Designing a nanobody against a YlxR domain-containing protein

The site on this YlxR domain-containing protein from Bacillota mixes hydrophobic side chains with lysines and glutamates. The chemical problem is to cover the oily groups without leaving nearby charges stripped of both water and partners. Nothing here has been made or tested: all structures and binding outcomes are computed.

Target sequence: MIKKEKRIPLRKCTICGEHKDKFNLIRVVKNKDEGISVDLTYKKNGRGAYICKSMECYEKAKKSSRLKNALQSNIDEKIYEKIKEIIMNS

Starting nanobody: EVQLVESGGGVVQPGGSLRLSCAASGFTFSSYMMAWYRQAAGIERELIASIYLSGDADYVDSVKGRFTISRDNSENTMYLQMNSLRAEDTGLYYCARVNVARPGHNYWGQGTLVTVSS

Here is the predicted structure of the unmutated complex.
Amino acid sequence: MIKKEKRIPLRKCTICGEHKDKFNLIRVVKNKDEGISVDLTYKKNGRGAYICKSMECYEKAKKSSRLKNALQSNIDEKIYEKIKEIIMNS
Amino acid sequence: EVQLVESGGGVVQPGGSLRLSCAASGFTFSSYMMAWYRQAAGIERELIASIYLSGDADYVDSVKGRFTISRDNSENTMYLQMNSLRAEDTGLYYCARVNVARPGHNYWGQGTLVTVSS
């Protein structure tokens, strides 16, 4: 019996442009009801942007408008704090 | 080794309130992101609230404004205050230690049952 290997869904990091397995990226989502949030389920409805689980991409994100532009919304500092915590606990 | 024990579930009427507790042991509680999940009959467990080390929280839309997640690191305990309960909140509520490196591979408690019925 032949096992069918799952396709790895790739996403592009908004900051560095690398393509990675989406589960190796942090998803930040914009939706109507919550606005901007970190999506730990990878399943929330809404426009998503992905960031590497690295301090390098975190620091670049904080200094740039790339996440704001990808989500077409201002990004609360608490979102950046949550991203950092996920990286530090990875 | 890692143990998560939920309590505080019960039967309540719509509009009522419950407070769930999750007693944690076997790990450094203050170093981990924690979450509440719930499971209705015949449905996969769903994340409903998560709490960061900072104490900041995220909620799914269906519970936002009604549920409050919190933690007391000195007591190794996480809480879920549930207000304005609805019939659709009925389910088995699980405490989880979140595994951010391997999503979906959390440590789980046994669950505590919440029934909202008139």

Numbering runs sequentially along each chain, not by an antibody scheme. Target residues are marked as such; all others are the binder's. Each step edits the running best, and only improvements carry forward.

1. Q: In CDR2, Leu53 rests against target Glu85 and makes a backbone hydrogen bond to it. Is there any binding benefit from L53T? A: Yes, a predicted benefit, and the edit is kept. Thr53 retains both contacts and adds a side-chain hydrogen bond to target Glu85, probably helping because a hydroxyl suits a carboxylate.

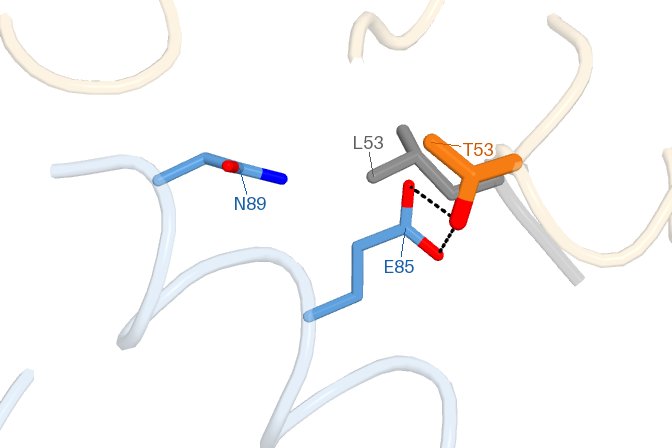
L53T beside target Glu85 and Asn89, with the old side chain gray, the new one orange and target residues blue. Here and below, any dashes link polar atoms that lie close in one sampled model; the text follows the consensus of the predictions, so the two can differ.

2. Q: Asp56 lies along target Lys78 and Lys82, salt-bridging the former, but sits near the like charge of target Glu81. In CDR3, Val100 touches target Ile86, Asn89 and Ser90, with a backbone hydrogen bond to target Lys53. Does D56F + V100M improve complementarity? A: Yes, predicted binding improves, and both edits carry forward. Phe56 covers target Lys78, Glu81 and Lys82, while Met100 keeps valine's contacts except target Ser90. Relief of repulsion may contribute, though neither edit is isolated.

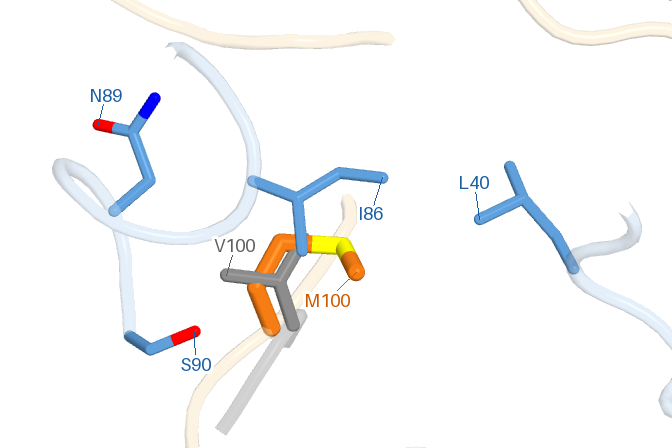
V100M with target Leu40, Ile86, Asn89 and Ser90.

3. Q: Phe56 spans target Lys78, Glu81 and Lys82. Is F56I a gain, a loss or neutral for binding? A: A large predicted loss. Ile56 no longer reaches target Lys78, and framework Asp61 approaches the like charge of target Asp33. A side chain branched so near the backbone may fit poorly here.

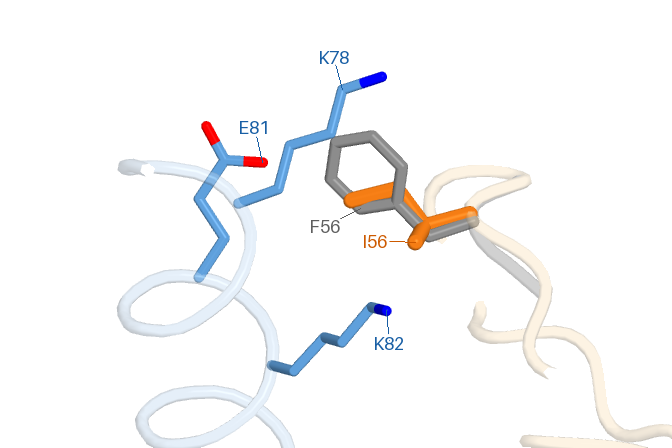
F56I with target Lys78, Glu81 and Lys82.

4. Q: Beside Phe56 and its three partners, Ala57 grazes target Lys82 and Asp58 salt-bridges it; in CDR3, Ala101 touches target Ser90. After F56D + A57Q + D58V + A101H, does the nanobody bind more or less avidly? A: Far less avidly, by prediction. No reliable pose emerges, so the new contacts are unknown. Removing the charge at position 58 is one plausible cause.

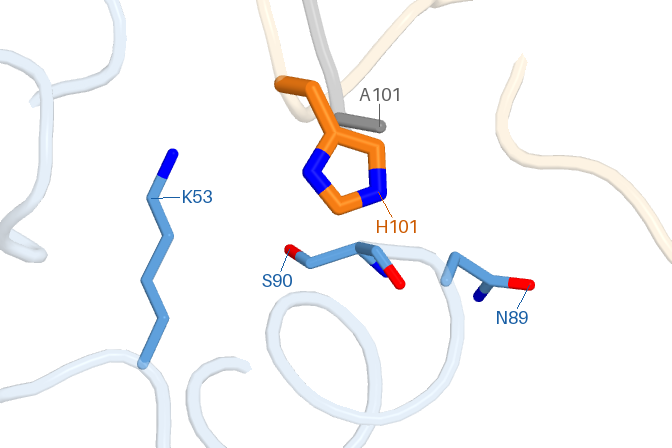
A101H laid onto the earlier design's pose, near target Lys53, Asn89 and Ser90.

5. Q: In CDR2, Tyr52 lies against target Lys82, Glu85 and Ile86, Ser54 brushes target Glu85, and Asp58 pairs with target Lys82. Ala101 meets target Ser90. Does Y52R + S54T + D58E + A101V gain or lose affinity against the running best? A: It loses much of its predicted affinity. The binder cannot be placed with confidence. Arginine beside a target lysine could be repulsive, but any of the edits may be responsible.

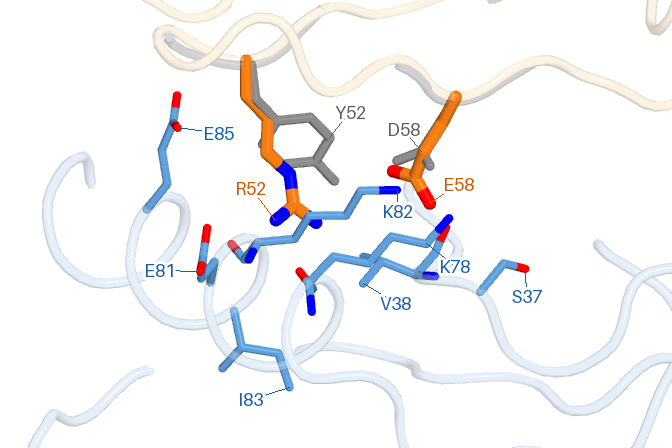
Y52R + D58E laid onto the earlier design's pose, near target Val38, Lys78, Lys82 and Glu85.

6. Q: Met33 in CDR1 touches target Leu40. Tyr52 meets target Lys82, Glu85 and Ile86, Thr53 hydrogen-bonds to that glutamate, and Phe56 covers target Lys78, Glu81 and Lys82. Should M33I + Y52W + T53L + F56D bind worse than the running best? A: No, it is predicted to bind better, and all four edits are kept. Trp52 adds target Val38 and Leu40 to tyrosine's contacts, and Asp56 salt-bridges both lysines. Ile33 makes only glancing contacts, Leu53 lacks the hydroxyl bond, and Lys64 loses a salt bridge to target Glu34. Met100 trades target Asn89 for target Leu40 and Tyr42. The broader ring and paired charges plausibly outweigh the losses.

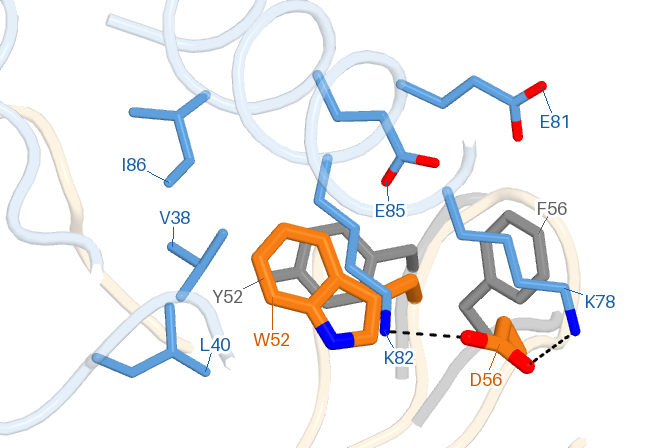
Y52W + F56D with target Val38, Leu40, Lys78, Lys82 and Ile86.

7. Q: Pro103 in CDR3 nestles against target Phe23 and Tyr42. Any binding benefit from P103Y? A: None; it is a predicted liability. Tyr103 keeps both contacts and hydrogen-bonds to the backbone of target Thr41, while Met100 leaves target Tyr42 and gains a backbone bond to target Ser90. These contacts do not explain the decline; proline's rigidity may matter.

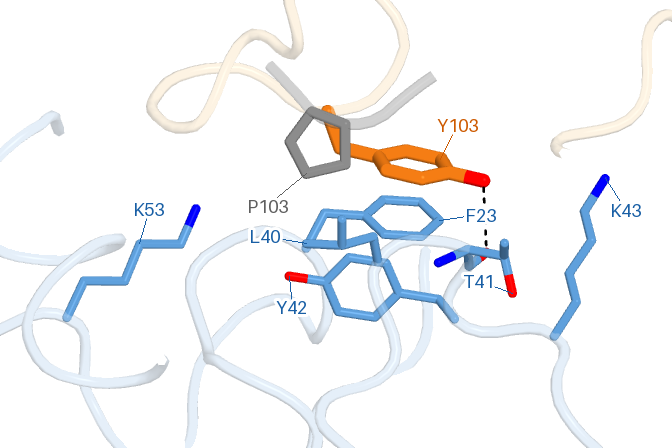
P103Y with target Phe23, Thr41 and Tyr42.

8. Q: Leu53 contacts target Glu85, and Tyr59 in CDR2 skims target Glu34. Does L53R + Y59R improve complementarity? A: No, modelled binding worsens sharply. Arg53 merely keeps leucine's contacts, Arg59 finds no steady partner, and Met100 loses target Tyr42. Neither arginine forms a salt bridge, so their charge may be an uncompensated cost near the target's lysines.

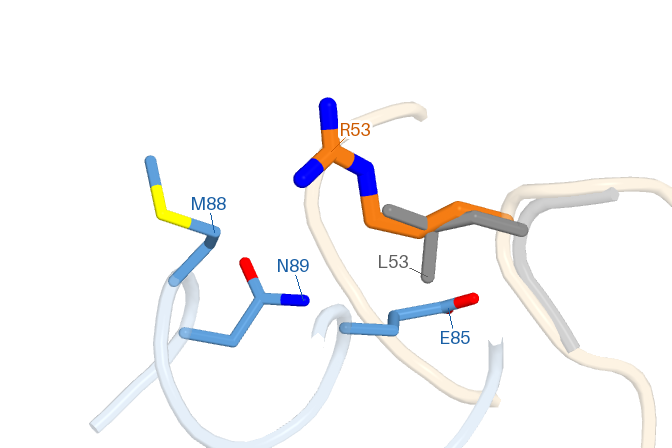
L53R with target Glu85, Met88 and Asn89.

9. Q: Ile33 lightly touches target Leu40, Glu85 and Ile86, while Ala101 sits against target Ser90. Is I33F + A101D a gain, a loss or neutral? A: A large computed loss. Phe33 presses on target Leu40, Asp101 only grazes target Phe23, Lys53 and Ser90, and Met100 loses target Tyr42. Crowding by the ring or a poorly paired carboxylate could be the cause.

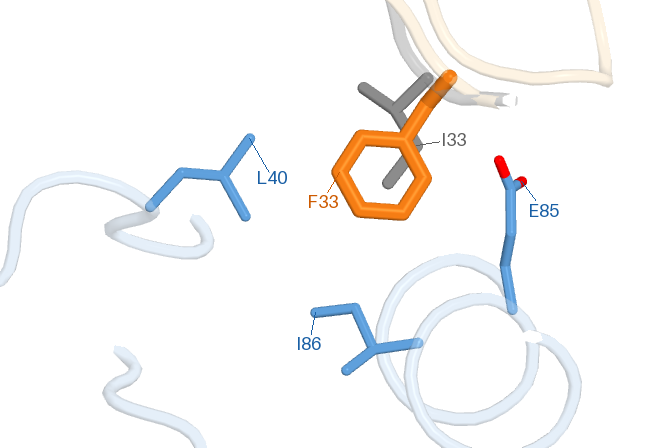
I33F with target Leu40, Glu85 and Ile86.

10. Q: Trp52 covers target Val38, Leu40, Lys82, Glu85 and Ile86; Met100 lies against target Leu40, Tyr42 and Ile86. After W52H + M100T, is binding more or less avid? A: Much less avid, the prediction suggests. His52 keeps only the lysine and glutamate, hydrogen-bonding to the latter. Thr100 retains target Ile86 and adds hydrogen bonds to target Asn89 and Ser90. The new polar bonds apparently cannot repay the lost hydrophobic contact.

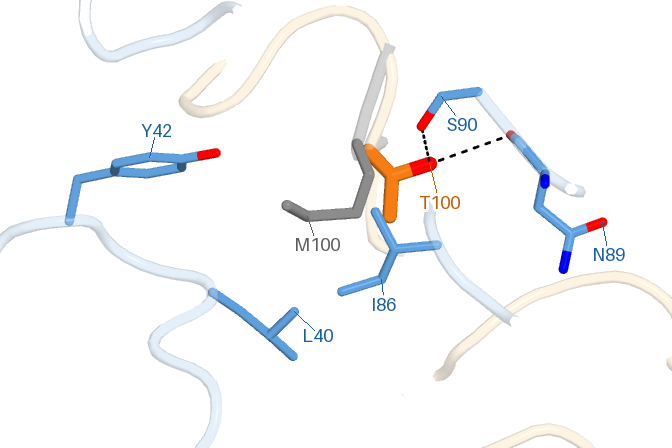
M100T with target Leu40, Tyr42, Ile86, Asn89 and Ser90.

11. Q: Ser31 in CDR1 brushes target Asn89, Trp52 reaches target Val38, Leu40 and Ile86, Leu53 meets target Glu85, and Val98 in CDR3 touches target Leu40. Does S31Y + W52V + L53Q + V98L gain or lose affinity? A: Predicted affinity falls steeply. Val52 misses those hydrophobic partners, Leu98 has no stable contact, and Asp58 loses its salt bridge. Tyr31 stays peripheral, while Gln53 bonds to the backbone of target Glu85. Uncovering the hydrophobic patch is a likely contributor.

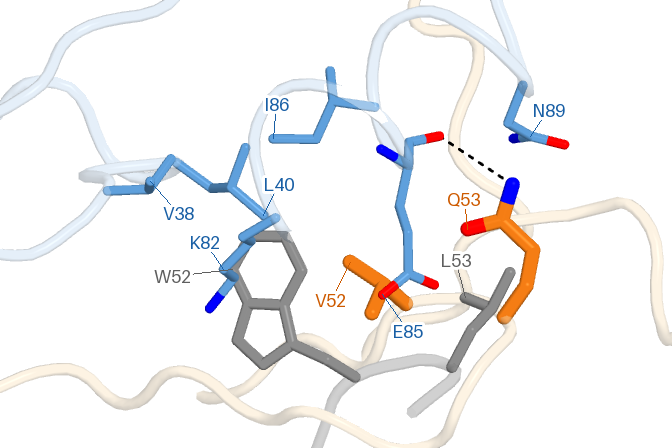
W52V + L53Q with target Val38, Leu40, Glu85 and Ile86.

12. Q: Leu53 rests on target Glu85, and Val98 on target Leu40. Should L53K + V98F bind worse than the running best? A: Yes, it is expected to bind worse. Both new residues keep the old contacts, Lys53 forms no salt bridge, and Met100 slips off target Tyr42. The contacts offer no clear explanation.

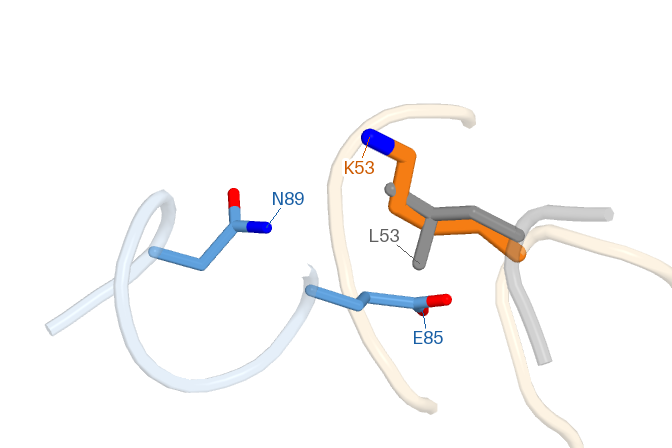
L53K with target Glu85 and Asn89.

13. Q: Ser54 makes a backbone hydrogen bond to target Glu85, and Asp58 salt-bridges target Lys82. Any binding benefit from S54I + D58T? A: None; the pair is a severe predicted liability. Ile54 keeps the bond and adds packing against target Lys78, Glu81, Lys82 and Glu85, but Thr58 scarcely reaches target Lys82. Covering charged residues while removing a countercharge is probably costly.

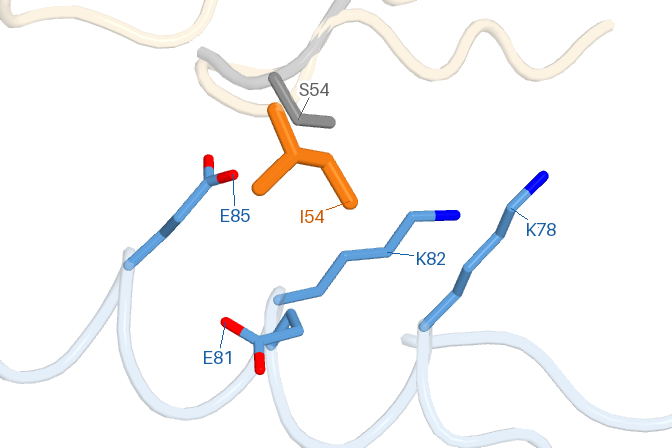
S54I with target Lys78, Glu81, Lys82 and Glu85.

14. Q: Ser31 skims target Asn89, and Asp56 salt-bridges target Lys78 and Lys82. Does S31D + D56L improve complementarity? A: No, predicted binding is about unchanged, so the running best stands. Asp31 remains marginal, while Leu56 lies along both lysines. Contact with their hydrocarbon stems may compensate for the lost salt bridges.

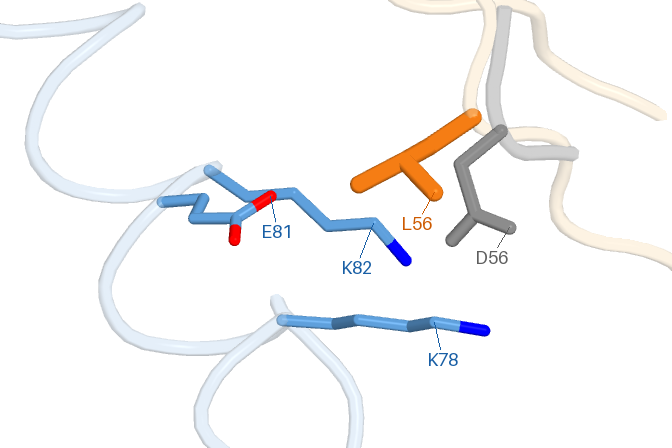
D56L with target Lys78, Glu81 and Lys82.

15. Q: Ala101 sits against target Ser90. Is A101N a gain, a loss or neutral? A: Roughly neutral by prediction, and alanine stays. Asn101 only brushes target Lys53 and Ser90, suggesting room for a modest uncharged side chain but little reward.

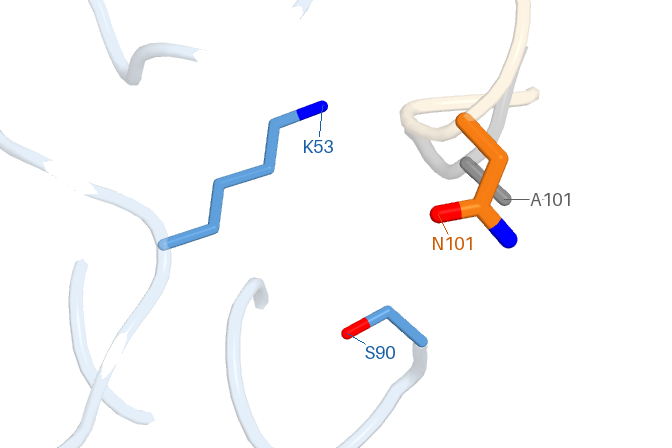
A101N with target Lys53 and Ser90.

16. Q: Met100 touches target Leu40, Tyr42 and Ile86, with a backbone bond to target Lys53. After M100V, does the nanobody bind more or less avidly? A: More avidly, as modelled, and the edit is kept. Val100 preserves the bond and rests on target Ile86 and Asn89, giving up the other partners. Contacts alone do not explain the gain; a less flexible side chain may cost less to immobilize.

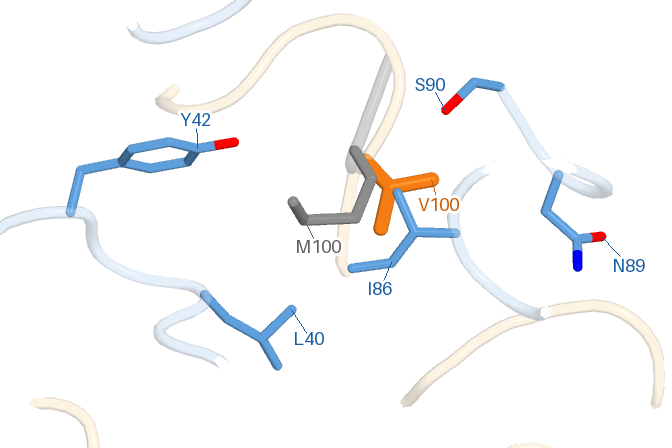
M100V with target Leu40, Tyr42, Ile86 and Asn89.

17. Q: Ile33 grazes target Leu40, Glu85 and Ile86, which Trp52 also covers. Val100 meets target Ile86 and Asn89, and Ala101 meets target Ser90. Does I33Y + W52F + V100I + A101S gain or lose affinity? A: It suffers a large predicted loss. No dependable pose is found, leaving the cause uncertain. A smaller ring at 52 and added bulk at 33 are both suspects.

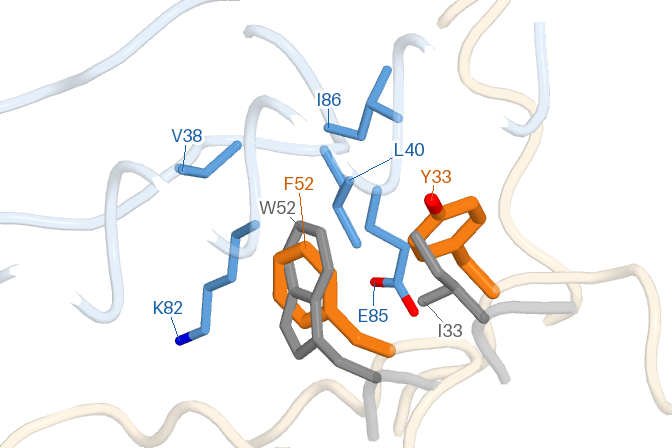
I33Y + W52F laid onto the earlier design's pose, near target Val38, Leu40 and Ile86.

The overall best comes from step 16: EVQLVESGGGVVQPGGSLRLSCAASGFTFSSYIMAWYRQAAGIERELIASIWLSGDADYVDSVKGRFTISRDNSENTMYLQMNSLRAEDTGLYYCARVNVARPGHNYWGQGTLVTVSS

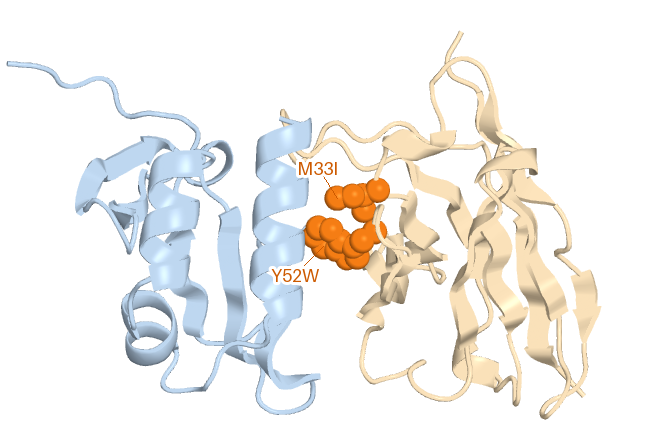
The final complex, with the target pale blue, the binder pale orange and side chains that differ from the start as orange spheres.

This design has a confidently modelled interface and is predicted to bind far better than the start. Positions 53, 56 and 100 have reverted, so the net change is M33I + Y52W, neither tried alone.

The predictions favor a broad aromatic side chain, tryptophan, at binder position 52, reaching from target Val38 and Leu40 to the helix bearing target Lys82, Glu85 and Ile86, together with isoleucine at 33. They favor Asp58 opposite target Lys82, and compact Val98, Val100 and Pro103 against target Leu40, Ile86 and Tyr42 respectively. Backbone hydrogen bonds to target Glu85 and Lys53 complete the interface. Position 56 appears to accept aspartate or leucine, and 101 alanine or asparagine. Threonine helps at 53 in the starting design but is untried beside Trp52.

The predictions disfavor isoleucine at 56, tyrosine at 103 and, alongside Trp52, methionine at 100. Less certainly, because these edits come in groups, they also discourage shrinking Trp52, replacing Asp58, and placing an aromatic ring at 33 or a positive charge at 53.